Designing a nanobody against an Ilyonectria ABM domain-containing protein

The target, an ABM domain-containing protein from Ilyonectria (possibly one domain of it): MGIELPPIPEGEFIIIGTVYAKPEYLEEIKHLMRRSLQLAESEPGVLDLVVSYHPDEPTTFYAYERYTGREAYEKHTASKEFLEFSNCDFFARPPFIKVTQKI

The starting nanobody: QVQLQESGGGLVQPGGSLRLSCAASGDISDIIFMGWYRQSPGKQRELVATIASDGFRIHVYSVKGRFTISRENAKNAWYLQMNSLKPEDTGVYYCHAIPIGRPPSWGQGTQVTVSS

The site combines helical target residues E27, E28, H31, L32, R35, E84 and N87 with loops around target Y25 and F90. The nanobody meets this mix of charged and nonpolar side chains with its three binding loops, CDR1 to CDR3, and part of its framework. Numbering is sequential along each chain and follows no antibody scheme.

All structures here are computed rather than measured, so every effect on binding is a prediction. Each design makes substitutions in the nanobody, starting from the best design so far, and is compared with it.

What happens with I32L, F33K and P104K together? In CDR1, I32 rests against target E84, while F33 sits among target E28, H31, L32 and F90. In CDR3, P104 grazes target Y25 and D89.

Prediction: Binding is expected to be much weaker, and the substitutions are dropped. No reliable binding arrangement emerges, so there are no new contacts to inspect, and no single change can be blamed.

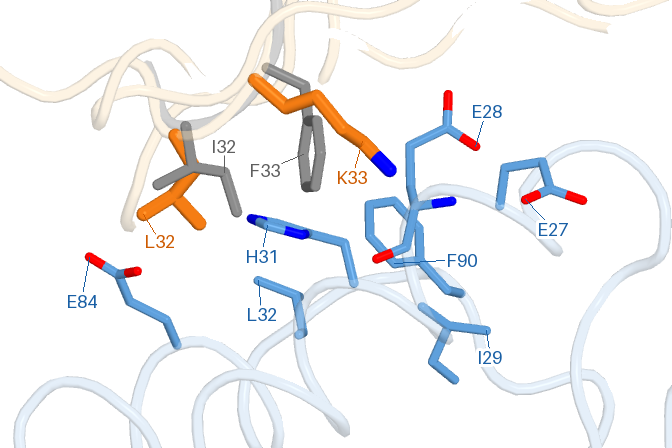
F33K and I32L overlaid on the earlier pose near target E28, H31, L32, E84 and F90, with old side chains gray, new ones orange and target residues blue. Each close-up shows one of several predicted models, with close polar atoms joined by dashes; the text goes by what most predictions agree on, which may be fewer bonds.

What does F33R do alone? It puts a flexible, positive side chain in place of the ring touching target E28, H31, L32 and F90.

Prediction: The modelled interface deteriorates sharply, leaving no dependable pose. Arginine could in principle pair with target E28, but this spot probably depends on the fit of the flat, nonpolar ring. F33 stays.

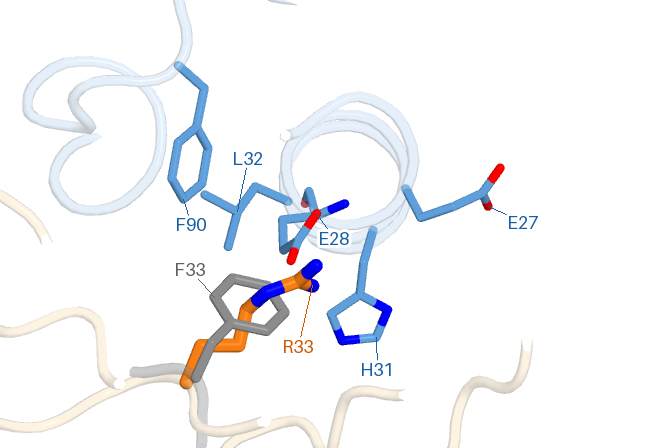
F33R placed on the earlier pose beside target E27, E28, H31, L32 and F90.

How do F33Y, D54L, I100L and P103Y fare? Besides the ring at 33, they replace D54 in CDR2, which hydrogen-bonds to target H31 and forms a salt bridge with target R35. In CDR3, I100 contacts target E84 and P103 brushes target D89.

Prediction: This design is far inferior by the score and cannot be placed with confidence. Burying a new hydroxyl or losing the salt bridge could each be costly, though their effects are not separated. Nothing is kept.

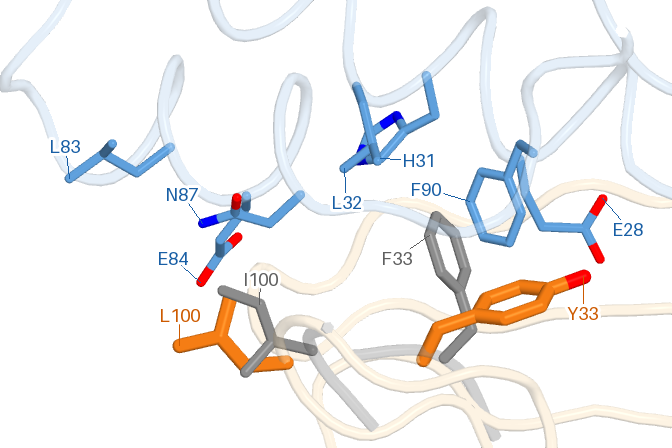
F33Y and I100L on the earlier pose, with target E28, H31, L32, E84, N87 and F90.

Does F56Y matter? The original phenylalanine, in CDR2, lies against target H31.

Prediction: The substitution is predicted to be tolerated, with essentially no change. Tyrosine keeps the contact with target H31, suggesting that either ring serves. The starting nanobody remains the best design so far.

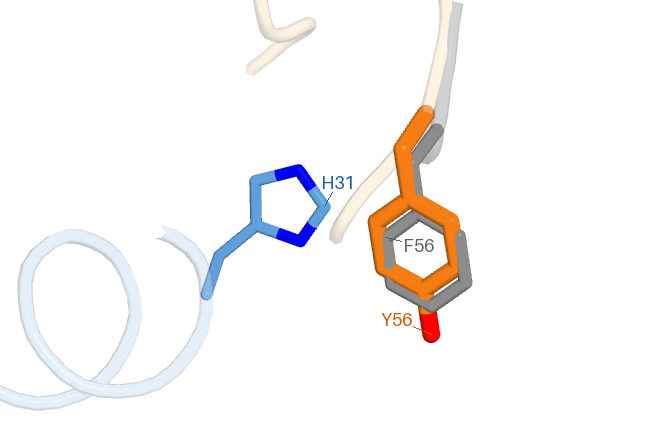
F56Y next to target H31.

What about I32V, F33H and S53D? I32 touches target E84, F33 meets the target cluster around L32 and F90, and S53 in CDR2 just reaches target R35.

Prediction: Computed affinity decreases greatly, and the set is discarded without a credible pose. Histidine is smaller and more polar than phenylalanine and may suit the cluster poorly, but the other changes could contribute.

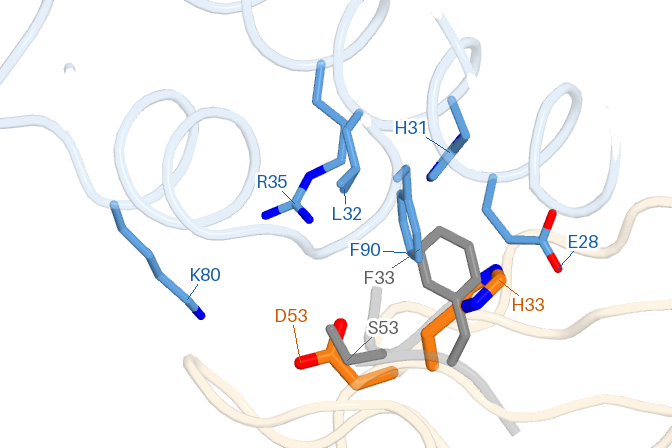
F33H and S53D superimposed on the earlier pose near target E28, H31, L32, R35, K80 and F90.

What follows from F33N, S53N and I58V? These alter the ring beside target L32 and F90, the serine skimming target R35, and a CDR2 isoleucine resting on target E27.

Prediction: The combination is predicted to be severely damaging, and the nanobody's placement becomes uncertain. Two substitutions remove nonpolar surface, a plausible cause. None carries forward.

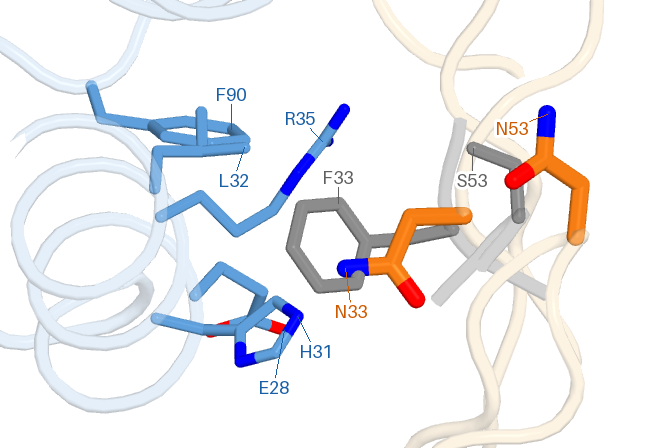
F33N and S53N on the earlier pose, among target E28, H31, L32, R35 and F90.

What is the effect of S53T alone? It adds a methyl group to a serine in marginal contact with target R35.

Prediction: Modelled binding is weaker, so serine stays. T53 has no consistent target contact, while nanobody I98 gains one with target E28. These shifts do not clearly explain the loss.

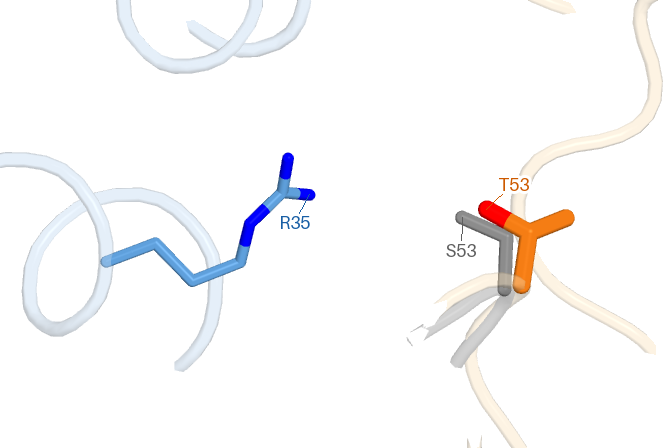
S53T beside target R35.

How does F33L compare? Leucine is a nonpolar, nonaromatic replacement for the ring contacting target E28, H31, L32 and F90.

Prediction: Expected affinity decreases steeply, with no trustworthy pose, and F33 is retained. Because this substitution stands alone, it suggests that hydrophobicity is insufficient and that phenylalanine's size and flat shape matter.

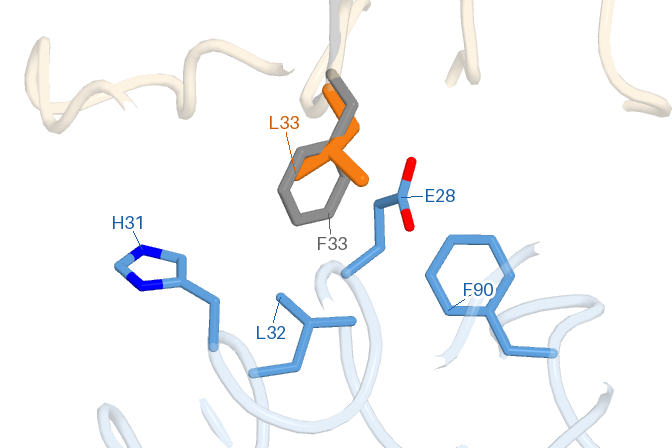
F33L overlaid on the earlier pose with target E28, H31, L32 and F90.

What do I32L, F56Y and I98A do together? I32 lies against target E84, F56 against target H31, and I98 in CDR3 against target Y25 and F90.

Prediction: The modelled interface improves, making this the best design so far. Nanobody L32 and Y56 keep the same partners, while A98 touches target F90 but no longer Y25. Since F56Y was neutral alone, the gain probably involves a better fit at 32, less crowding at 98, or both.

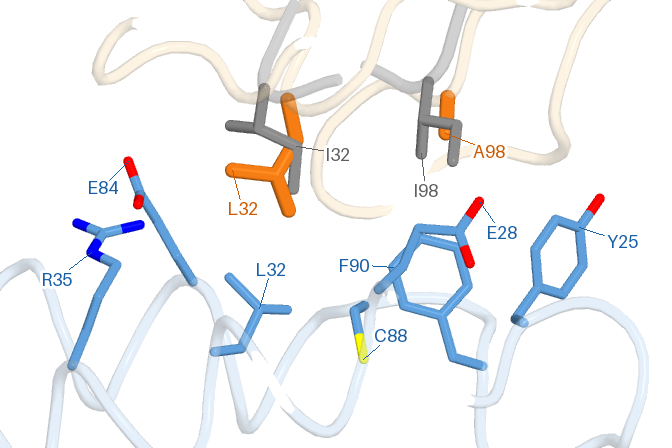
I32L and I98A with target Y25, E28, L32, E84, C88 and F90.

Where do F33T, S53H and H96Y lead? F33 occupies its usual cluster, and S53 now grazes target E84. H96 in CDR3 both leans on and hydrogen-bonds to target Y25.

Prediction: By the score, the result is far inferior, and no convincing complex forms in the model. Losing the ring at 33 or disturbing the hydrogen bond at 96 might be responsible. All three are dropped.

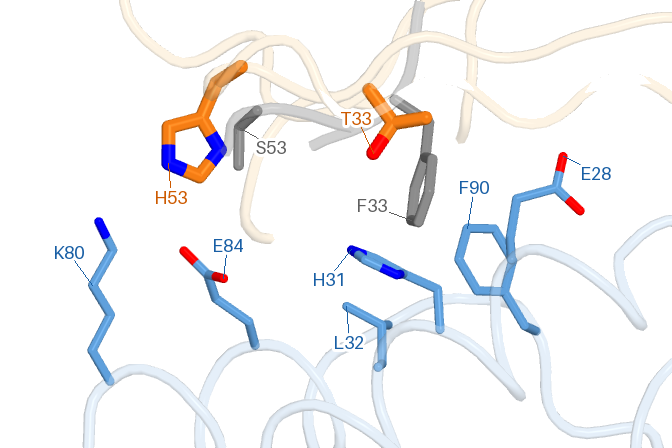
F33T and S53H set on the earlier pose near target E28, H31, L32, K80, E84 and F90.

What does P99F bring? This CDR3 proline has no consistent contact with the target.

Prediction: The substitution is predicted to be advantageous and joins the best design so far. F99 only brushes target N87, which hardly explains the gain. Replacing proline's constrained backbone may let the loop settle differently.

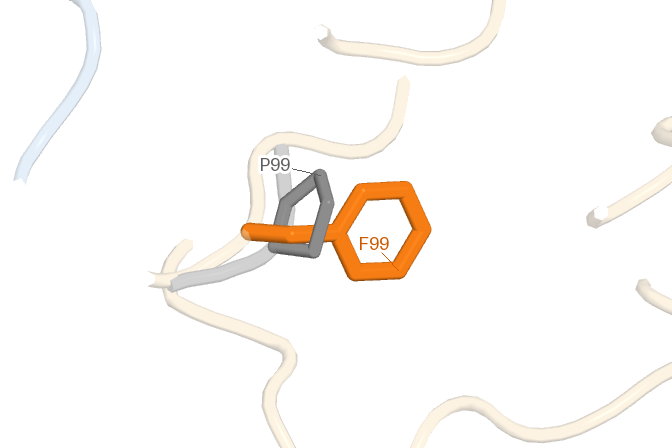
P99F, with no target residue near enough to draw.

And D30N? It removes a negative charge from a CDR1 position with no steady partner on the target.

Prediction: Computed affinity is about the same, and the substitution is not adopted here. N30 also makes no lasting contact, which probably explains the indifference.

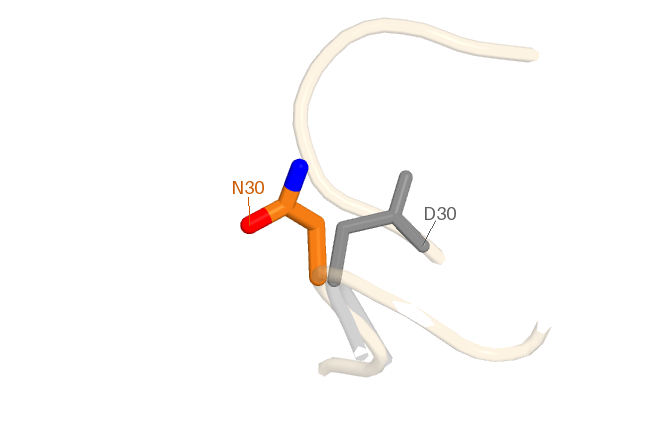
D30N, with no target residue within drawing range.

What happens with Y56D? It exchanges the ring lying on target H31 for a short, acidic side chain.

Prediction: Binding is weaker in the model, so Y56 stays. D56 still touches target H31, and nanobody A52 and I58 now do too. Given that phenylalanine and tyrosine perform alike, a broad aromatic face likely suits this histidine better.

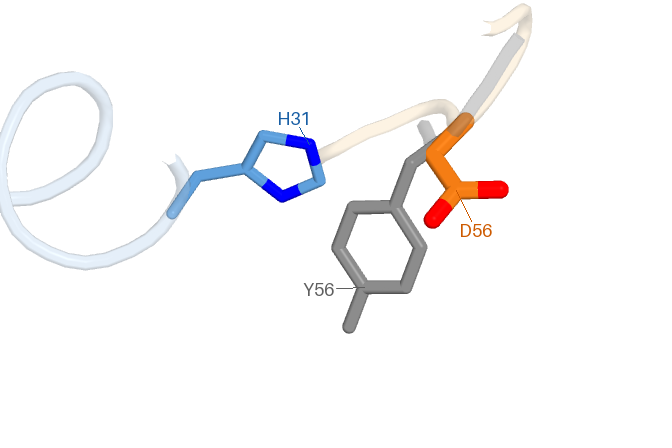
Y56D alongside target H31.

How do L32I, Y56L, F99W and P104Y combine? Nanobody L32 now contacts target E84 and C88, and Y56 contacts target H31. F99 lightly touches target N87, as P104 does target Y25 and D89.

Prediction: The modelled interface deteriorates greatly, and the set is rejected. I32 meets target E84 and F90, L56 stays on target H31, and W99 has no steady contact. Y104 lies against target Y25, D89 and F90 and hydrogen-bonds to the backbone of that aspartate. Nanobody I58 gains target H31 and I100 gains target N87, but G101 loses its backbone hydrogen bond to target N87. The bulkier CDR3 residues may displace the loop, and losing the ring at 56 may add to the cost.

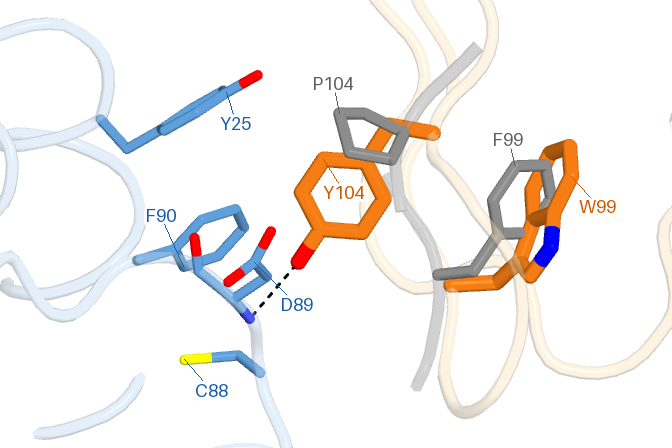
P104Y and F99W with target Y25, C88, D89 and F90.

What comes of D30N, I100M, G101Y and P103S? D30 has no steady partner, I100 touches target E84, G101 shares a backbone hydrogen bond with target N87, and P103 skims target D89.

Prediction: Computed affinity increases, and all four enter the best design so far. M100 spans target L83, E84 and N87. Y101 keeps the backbone bond and also rests against target N87, while nanobody D54 adds packing with target R35. Contacts at 30 and 103 are unchanged. Broader coverage of this helix is a likely reason, though no substitution can be credited individually.

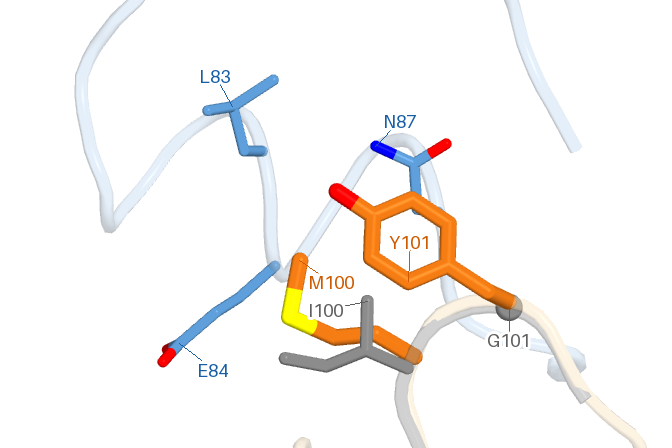
I100M and G101Y beside target L83, E84 and N87.

What about F33K, A52H and Y101S? F33 contacts target E28, H31, L32 and F90, A52 in CDR2 just reaches target H31, and Y101 engages target N87 through packing and its backbone.

Prediction: These changes are predicted to be highly damaging and are left behind. The model offers no reliable pose. This fits the earlier losses on replacing F33, although the other two substitutions may also hurt.

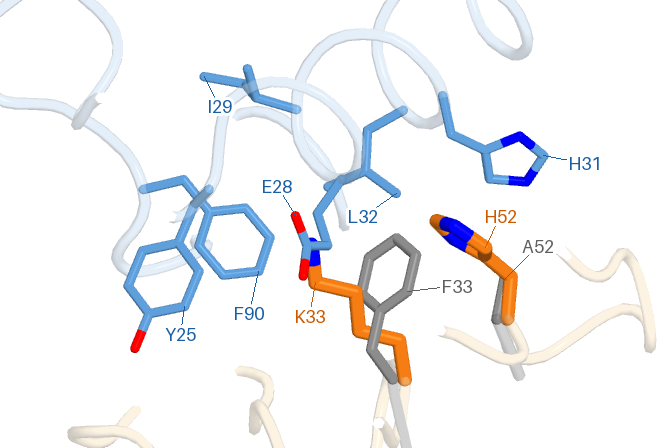
F33K and A52H on the earlier pose near target Y25, E28, H31, L32 and F90.

How does the nanobody respond to L32V, F33L and I58F? Its L32 touches target E84 and C88, F33 sits in the cluster around target F90, and I58 lies on target E27.

Prediction: Expected binding is far weaker, with no well-defined placement, so nothing changes in the best design so far. F33L was similarly costly alone and could be sufficient explanation.

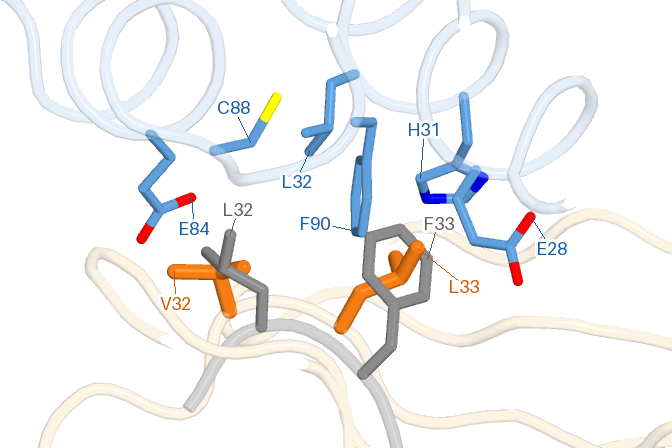
F33L and L32V with target E28, H31, L32, E84, C88 and F90.

What do L32F, S53T, F99W and S103N change? Nanobody L32 contacts target E84 and C88. The others make glancing contacts: S53 with target E84, F99 with target N87, C88 and D89, and S103 with target D89.

Prediction: The design is greatly inferior by the score and is set aside. F32 reaches target L32, E84, C88 and F90, and N103 still grazes target D89, but T53 and W99 lack steady contacts. Nanobody D54 loses its packing with target R35, M100 loses target L83, and Y101 loses its backbone bond to target N87. Both designs containing W99 lose that bond, suggesting that tryptophan shifts the loop, though it is never tested alone.

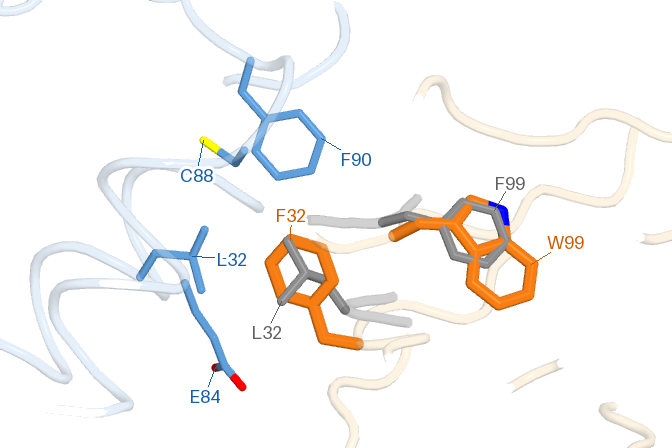
L32F and F99W near target L32, E84, C88 and F90.

What results from L32M, F33L, S53D and M100Y? Beforehand, nanobody L32 touches target E84 and C88, F33 fills its cluster, S53 brushes target E84, and M100 covers target L83, E84 and N87.

Prediction: Modelled affinity decreases sharply, and the substitutions are not kept. The nanobody adopts a different pose, with M32 on target E28, H31 and L32, and L33 on target E27, E28 and H31. D53 forms a salt bridge with target R35, while Y100 hydrogen-bonds to that arginine and touches target L32 and E84. These new interactions apparently cannot replace the arrangement around F33.

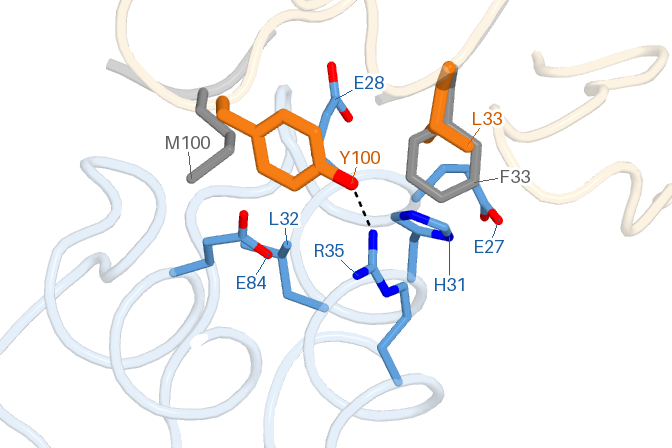
F33L and M100Y, with the earlier binder overlaid on the new pose, near target E27, E28, H31, L32, R35 and E84.

The best design overall carries D30N, I32L, F56Y, I98A, P99F, I100M, G101Y and P103S. Its predicted binding is much stronger than the starting nanobody's, and its interface is modelled with confidence.

Its sequence: QVQLQESGGGLVQPGGSLRLSCAASGDISNILFMGWYRQSPGKQRELVATIASDGYRIHVYSVKGRFTISRENAKNAWYLQMNSLKPEDTGVYYCHAAFMYRSPSWGQGTQVTVSS

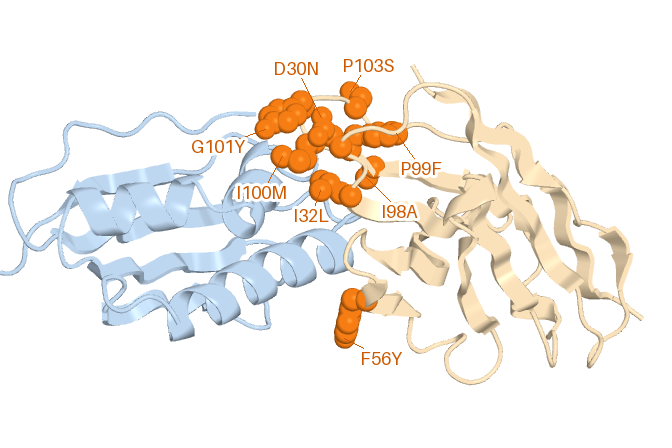
The final complex, with the target pale blue, the nanobody pale orange and side chains that differ from the start as orange spheres.

For this target, the predictions favor phenylalanine at nanobody position 33, set among target E28, H31, L32 and F90. They also favor an aromatic ring at 56 against target H31, and serine over threonine at 53. Around these, the best design retains D54 for target H31 and R35, Y37 and H96 for hydrogen bonds around target Y25, T50 against target E28, and nonpolar L47 and I58 against target E27, although none of those is tested alone.

Along the target stretch from L83 to F90, the predictions favor leucine at nanobody position 32 together with a small alanine at 98, phenylalanine at 99, and flexible methionine at 100 together with tyrosine at 101, whose backbone bonds to target N87. Of these, only F99 is supported by a single substitution. They argue against replacing F33, removing the ring at 56, and bulky combinations containing W99 that cost the backbone bond, even when those designs add contacts elsewhere.